# Reshaping a nanobody against Tn3 resolvase

The starting design is a 116-residue nanobody that cannot be placed reliably on its target, transposon Tn3 resolvase. Every structure and shift in binding described here is a computational prediction rather than an experimental observation.

Target sequence: MRLFGYARVSTSQQSLDLQVRALKDAGVKANRIFTDKASGSSTDREGLDLLRMKVEEGDVILVKKLDRLGRDTADMIQLIKEFDAQGVAVRFIDDGISTDGDMGQMVVTILSAVHRLNAGGS

Starting nanobody: QLQLVESGGGLVQAGGSMRLSCAASGSLSRYIIGWHRQAPGKQRELVAAIFRSATDYDDSVKGRFTISRDNTKNTVYLQMNSLKVEDTAVYYCARRGFSSPRFAYWGQGTQVTVSS

Predicted starting complex, target first:
Amino acid sequence: MRLFGYARVSTSQQSLDLQVRALKDAGVKANRIFTDKASGSSTDREGLDLLRMKVEEGDVILVKKLDRLGRDTADMIQLIKEFDAQGVAVRFIDDGISTDGDMGQMVVTILSAVHRLNAGGS
Amino acid sequence: QLQLVESGGGLVQAGGSMRLSCAASGSLSRYIIGWHRQAPGKQRELVAAIFRSATDYDDSVKGRFTISRDNTKNTVYLQMNSLKVEDTAVYYCARRGFSSPRFAYWGQGTQVTVSS
């Protein structure tokens, strides 16, 4: 099991530094932390794409909060589903949510259902 | 089903350059594309990978090889510079979906032979 970290901000380096600190405090090695910073066009997420290329089955991705993964709720849910299919767990430190463990399948199922309802409601 | 076809191999002198092409039958945006190679008597090894704007390289080729893509042609390229005899191998292009743990759908490969 390897721990990876992901952090994302729109503009604030201070907010990015706080997220990275939280990931390190949770035991993520510095060379396994990937970051993105929106700089006008946010179509490229090079940090997330590198993370997606490096993780393997059995790895765990730590994120500080739900809203730090993905651009919006639908994107976040899609990412979680894709990681789950690859055997990669996601844990949200502040929210206390994890896609692995005893309740992990229930969490993935609930998030998938919320995504389906939001797509239909939109 | 997305299909990948390798081309561009051949004979080249050491120190030379060569560009391999991996043509796809459709969009590459959902896939990690990897160039692999297998030298005689050795295991197949990942040389370079690309996913959207992100690229990654094996240490043995870093600084000499460049992976890139042209989305209008659905093609991934491997530009190989400063070629060495040790780079002699069959080169394969393969893909991995984001949710898939392994590269798959291997083509027939393209031979690269580097002479001294």

Residues are numbered sequentially along each chain, not by an antibody scheme. Each variant changes the working design, meaning the best binder so far, and is compared with it. CDR1, CDR2 and CDR3 are the nanobody's recognition loops.

## Serine 53 to arginine

Binder Ser53, in CDR2, has no assignable contacts without a reliable pose. Introducing arginine improves predicted binding, and this variant becomes the working design. Arg53 forms a salt bridge with Asp44 in a target loop, so its reach and positive charge probably help anchor the nanobody.

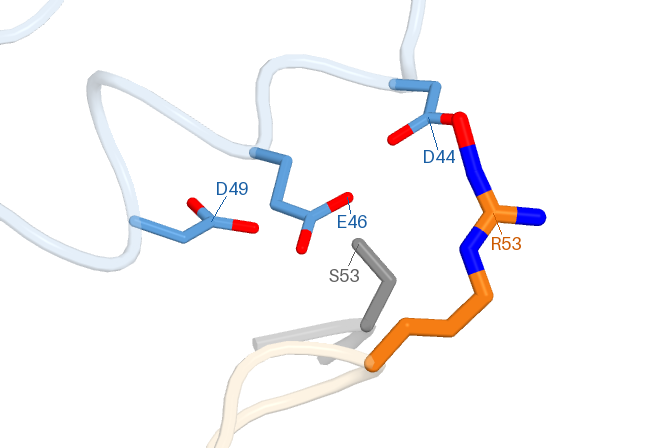
Serine 53 to arginine, with the old side chain gray, the new one orange, and target Asp44, Glu46 and Asp49 blue. Here and below, any dashes link polar atoms that lie close in one sampled model; the text goes by what most predictions agree on, which may be fewer bonds.

## Aspartate 56 to glutamine and phenylalanine 98 to glutamine

Binder Asp56, in CDR2, forms a salt bridge with target Lys54. Phe98, in CDR3, rests against target Arg52 and Glu82 and makes a backbone hydrogen bond to Gln86. The variant is predicted to fall far short of the working design. No dependable pose remains. Losing the charge pair, the hydrophobic ring or both could be responsible.

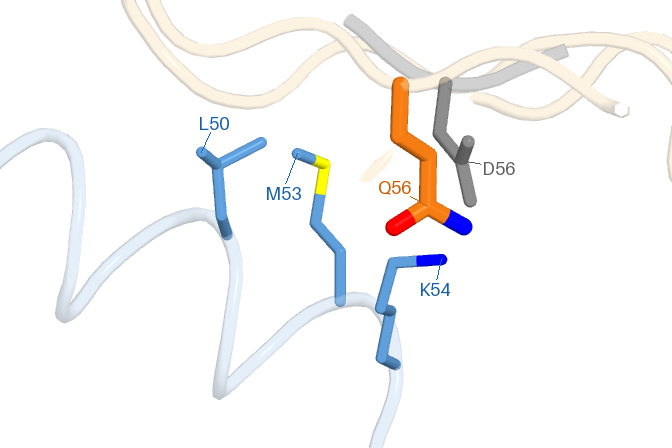
Aspartate 56 to glutamine, with target Leu50, Met53 and Lys54.

## Alanine 49 to valine

Binder Ala49, in CDR2, only grazes target Met53. The modelled effect of valine is strongly detrimental. The nanobody's placement becomes uncertain, perhaps because a branched side chain crowds the base of the loop.

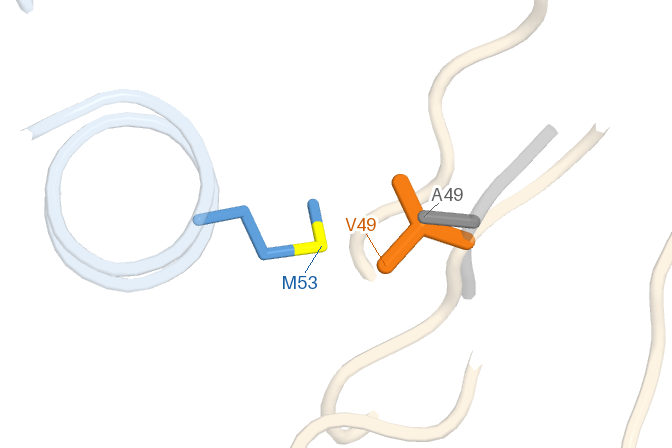
Alanine 49 to valine, with target Met53.

## Phenylalanine 51 to leucine

Binder Phe51, in CDR2, lies against Asp49 and Met53 on a target helix. Leucine appears highly favorable to predicted binding and joins the working design. Leu51 keeps those contacts and adds target Arg52, while binder Asp56 now also nestles against target Lys54. A smaller, nonplanar hydrophobic group may let the loop fit the helix more closely.

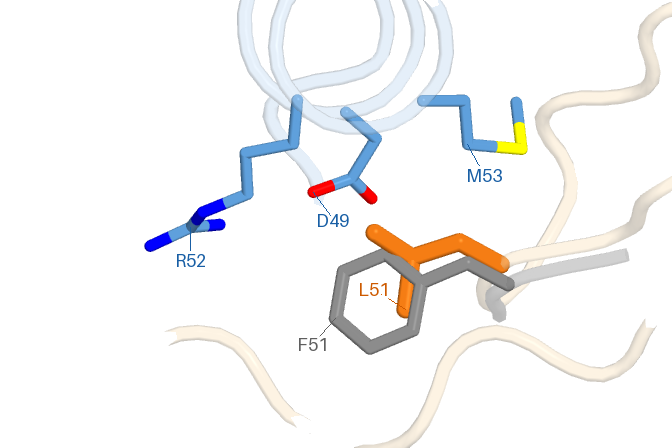
Phenylalanine 51 to leucine, with target Asp49, Arg52 and Met53.

## Proline 101 to glutamine

Binder Pro101, in CDR3, leans on target Gln86. Introducing glutamine has little effect on predicted binding, so proline stays. Gln101 contacts target Glu56 instead, and binder Arg96 loses its hydrogen bond to target Gln86. The gain and losses may roughly cancel.

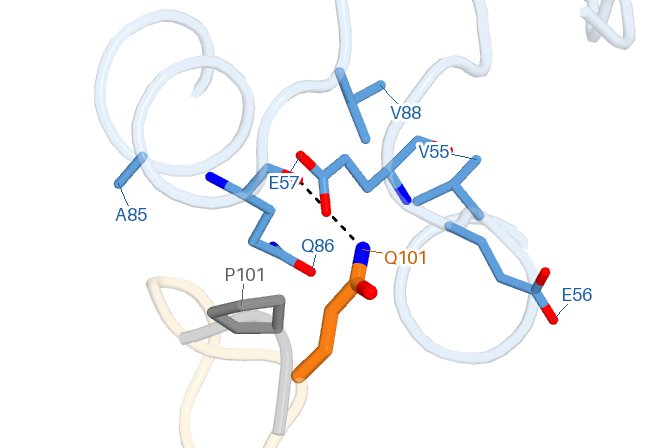
Proline 101 to glutamine, with target residues including Glu56 and Gln86.

## Isoleucine 32 to leucine

Binder Ile32, in CDR1, sits against target Met53. The leucine variant is predicted to underperform the working design by a wide margin. It has no trustworthy pose. Since these side chains are isomers, the position of the branch probably matters, either against the methionine or within the nanobody.

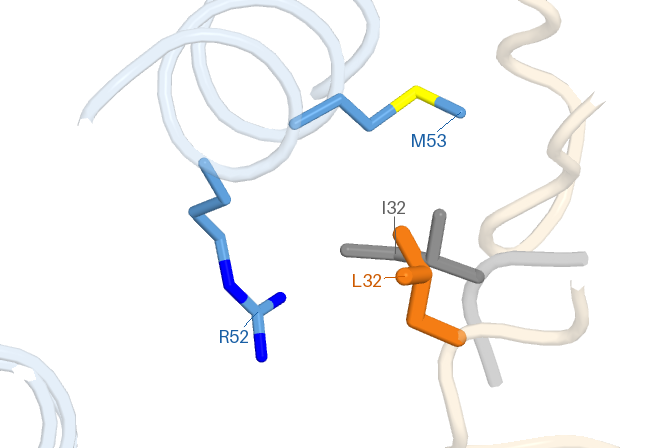
Isoleucine 32 to leucine, with target Arg52 and Met53.

## Isoleucine 50 to phenylalanine

Binder Ile50, in CDR2, makes only glancing contact with target Met53. The computed effect of phenylalanine is very unfavorable. The complex is no longer well defined. That faint contact explains little, although a bulky ring could distort the loop.

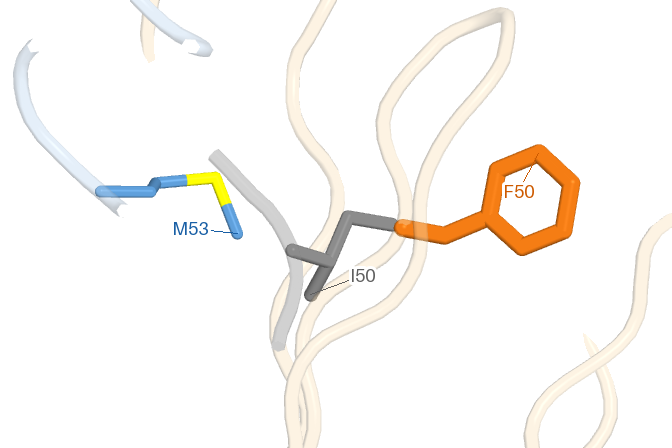
Isoleucine 50 to phenylalanine, with target Met53.

## Threonine 55 to tryptophan and phenylalanine 98 to glutamine

Binder Thr55, in CDR2, brushes target Leu50 and Met53, while Phe98 engages target Arg52, Glu82 and Gln86. Together the changes appear highly unfavorable to predicted binding. The pose becomes unreliable. Tryptophan may be too large here, but Gln98 also featured in an earlier poor variant, and neither change is isolated.

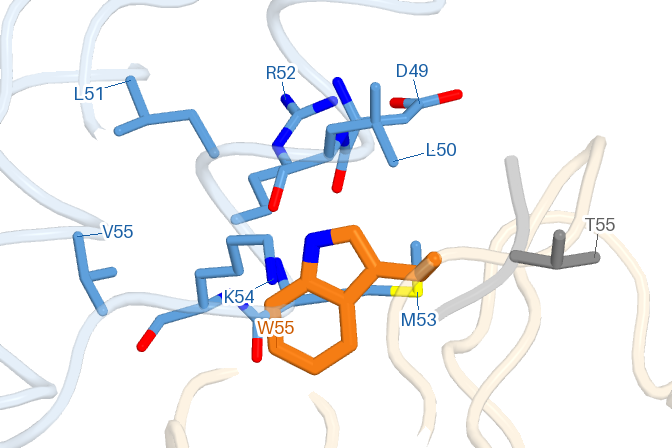
Threonine 55 to tryptophan, with the variant laid onto the earlier design's pose beside target Asp49 through Val55.

## Arginine 52 to asparagine and arginine 53 to valine

In CDR2, binder Arg52 forms a salt bridge with target Asp49 but lies near the target's own positively charged Arg52. Binder Arg53 pairs with target Asp44. Introducing both changes leaves predicted binding about the same, and the arginines stay.

Asn52 hydrogen-bonds to target Asp49, Val53 rests on target Glu46, and binder Phe98 loses its backbone hydrogen bond to target Gln86. New contacts and reduced repulsion may offset the losses, suggesting that these salt bridges are replaceable.

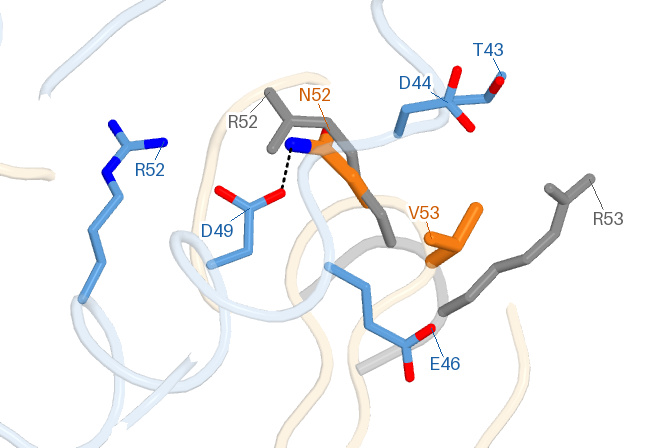
Arginine 52 to asparagine and arginine 53 to valine, with target residues including Asp44, Glu46, Asp49 and Arg52.

## Arginine 30 to asparagine and phenylalanine 98 to leucine

Binder Arg30, in CDR1, has no lasting target contact, whereas Phe98 lies against target Arg52 and Glu82. This variant is predicted to outperform the working design, and both changes are carried forward.

Asn30 also finds no steady partner. Leu98 preserves the packing and the backbone hydrogen bond to target Gln86, so the contacts do not explain the gain. Leucine may suit the hydrocarbon portions of the charged target side chains, but neither change can be credited alone.

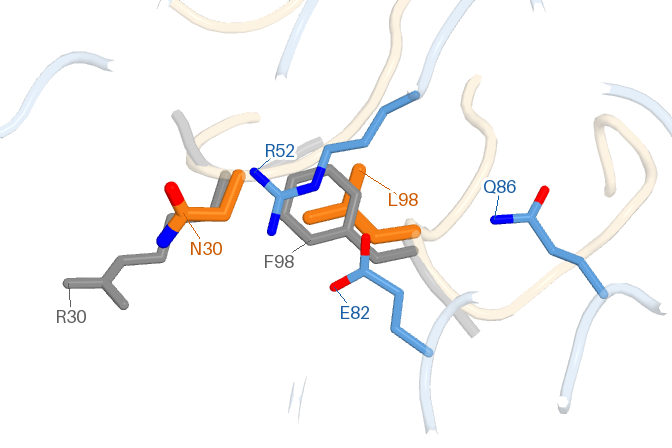
Phenylalanine 98 to leucine and arginine 30 to asparagine, with target Arg52, Glu82 and Gln86.

## Leucine 98 to tryptophan and serine 100 to aspartate

Binder Leu98 contacts target Arg52, Glu82 and Gln86, and its CDR3 neighbor Ser100 just reaches Gln86. The modelled effect of the pair is strongly detrimental. Trp98 only skims target Gln78 and Glu82, and Asp100 has no stable contact. The large ring may not fit, though the added negative charge could also contribute.

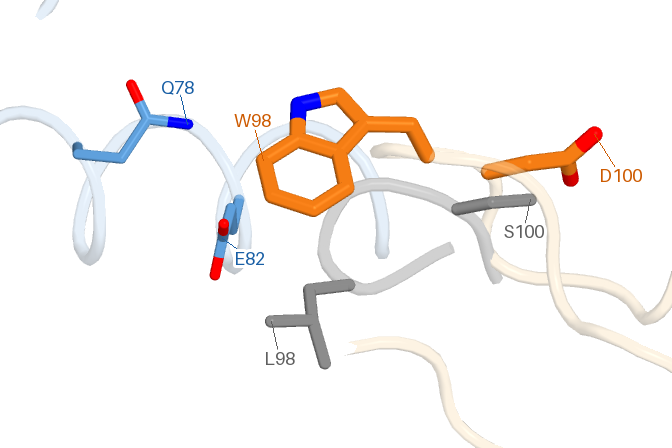
Leucine 98 to tryptophan and serine 100 to aspartate, with the old binder laid onto the new pose beside target Gln78 and Glu82.

## Arginine 53 to glutamate and leucine 98 to tyrosine

Binder Arg53 pairs with target Asp44, while Leu98 meets target Arg52, Glu82 and Gln86. These changes appear very unfavorable to computed binding. Glu53 has no steady partner, and Tyr98 keeps the packing but loses the hydrogen bond. Binder Arg52 also comes near the like-charged target Arg45. Repulsion between Glu53 and the target's acidic patch is plausible, but cannot be separated from tyrosine's effect.

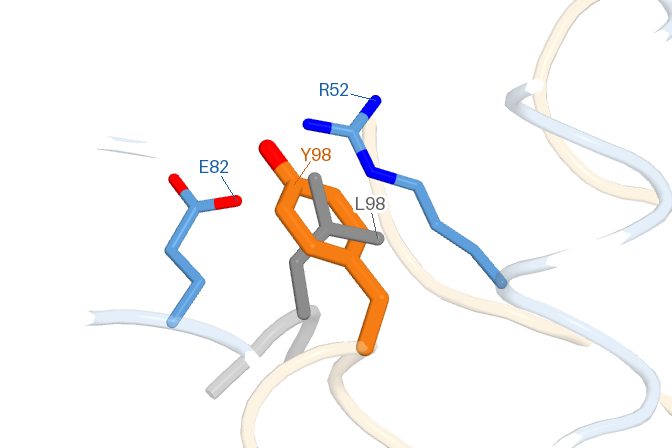
Leucine 98 to tyrosine, with target Arg52 and Glu82.

## Leucine 98 to glutamate

Here binder Leu98, which touches target Arg52, Glu82 and Gln86, changes alone. Introducing glutamate severely impairs predicted binding. Glu98 holds no consistent contact, even with the positive target Arg52. Lost hydrophobic packing and repulsion from target Glu82 are likely reasons.

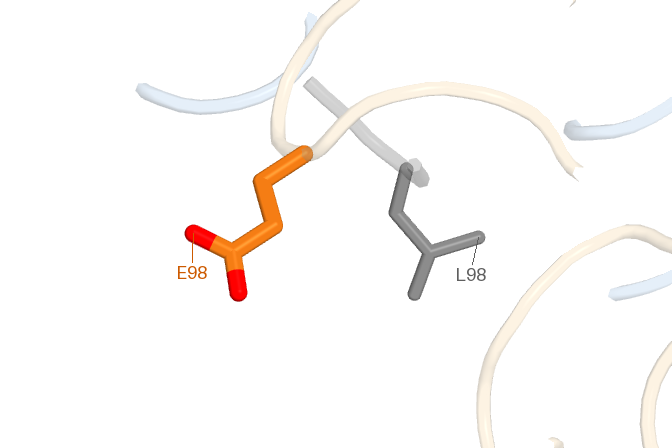
Leucine 98 to glutamate, with the old binder laid onto the new pose and no target residue near enough to draw.

## Serine 29 to isoleucine

Binder Ser29, in CDR1, makes no persistent target contact. The variant is predicted to perform like the working design and is not kept. Ile29 finds no partner either, so its extra hydrophobic surface probably goes unused.

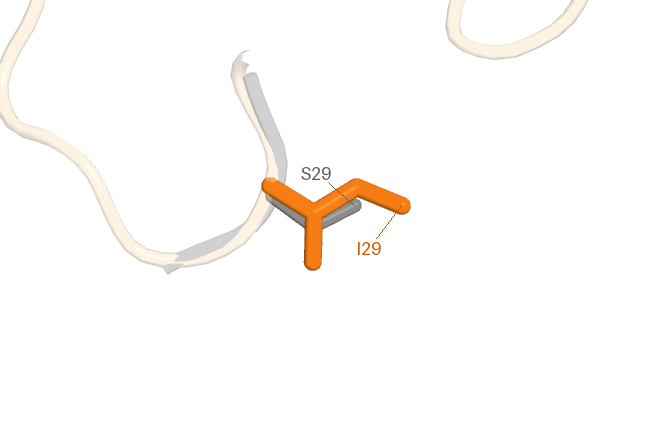
Serine 29 to isoleucine, with no target residue close enough to show.

## Aspartate 56 to serine and leucine 98 to histidine

Binder Asp56 both lies against target Lys54 and pairs with its charge, while Leu98 contacts target Arg52, Glu82 and Gln86. The predicted effect is a large loss of binding.

Ser56 makes only a hydrogen bond to Lys54. His98 rests on target Arg52 and hydrogen-bonds to Glu82, which binder Ser99 now touches, but the bond to Gln86 disappears. These new contacts apparently cannot replace the lost ones, though each change's share is unknown.

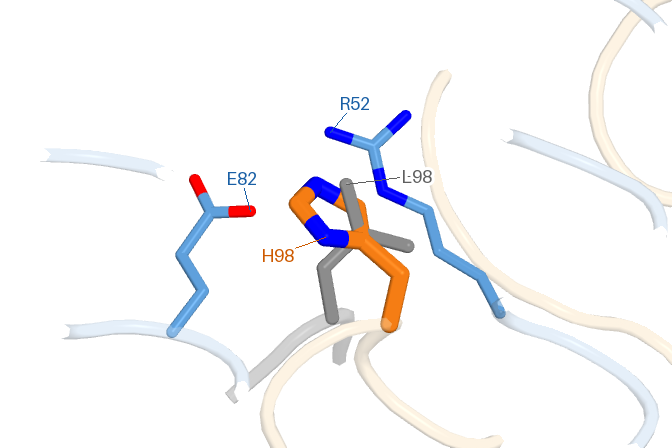
Leucine 98 to histidine, with target Arg52 and Glu82.

## Alanine 104 to serine

Binder Ala104, in CDR3, has no sustained target contact. Serine seems inconsequential for predicted binding, and alanine stays. Ser104 likewise engages nothing on the target, which probably explains the indifference.

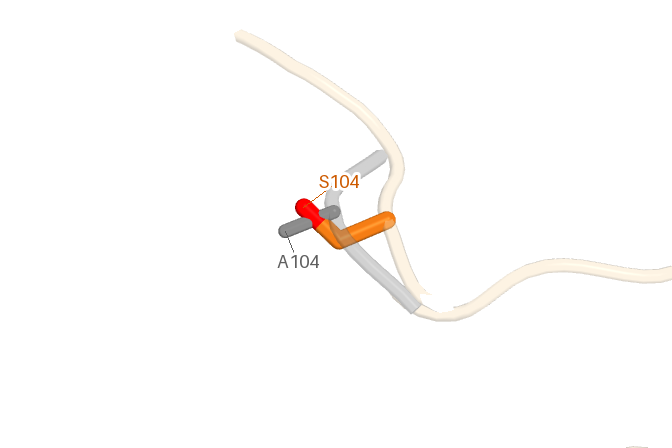
Alanine 104 to serine, with no target residue within drawing range.

## The final design

The best design carries arginine 30 to asparagine, phenylalanine 51 to leucine, serine 53 to arginine and phenylalanine 98 to leucine. It is predicted to bind far better than the start, with a confidently modelled interface.

Final sequence: QLQLVESGGGLVQAGGSMRLSCAASGSLSNYIIGWHRQAPGKQRELVAAILRRATDYDDSVKGRFTISRDNTKNTVYLQMNSLKVEDTAVYYCARRGLSSPRFAYWGQGTQVTVSS

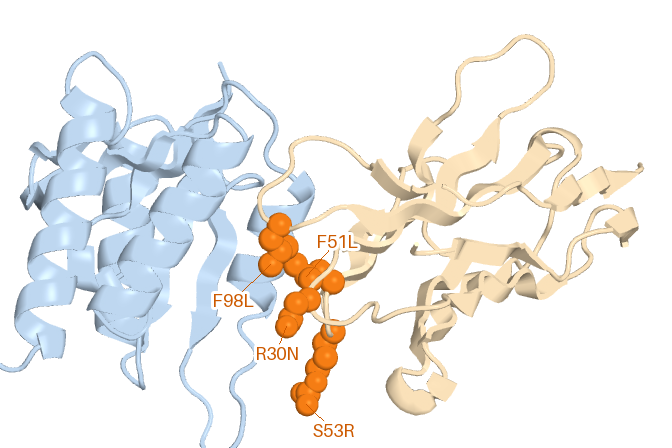
The whole final complex, with the target pale blue, the binder pale orange, and side chains that differ from the start as orange spheres.

## What this target wants from a binder

The predictions favor medium-sized hydrophobic side chains against the target's helices. Binder Ile32 and Leu51 meet target Met53, and Ala54 lies against target Asp49 and Leu50. Binder Leu98 covers target Arg52 and Glu82, and its backbone joins binder Arg96 and Pro101 in engaging target Gln86.

Around this packing, they favor complementary charges: binder Asp56 with target Lys54, and binder Arg52 and Arg53 with target Asp49 and Asp44. Asparagine and valine together serve about as well as those arginines.

The predictions argue against extra bulk at binder positions 49 and 50, leucine at 32 and glutamate at 98. Paired changes cast less certain doubt on glutamine, histidine, tyrosine or tryptophan at 98, tryptophan at 55, negative charge at 53 or 100, and removing Asp56. The changes tried at 29 and 104, which lack steady target contacts, offer no expected gain.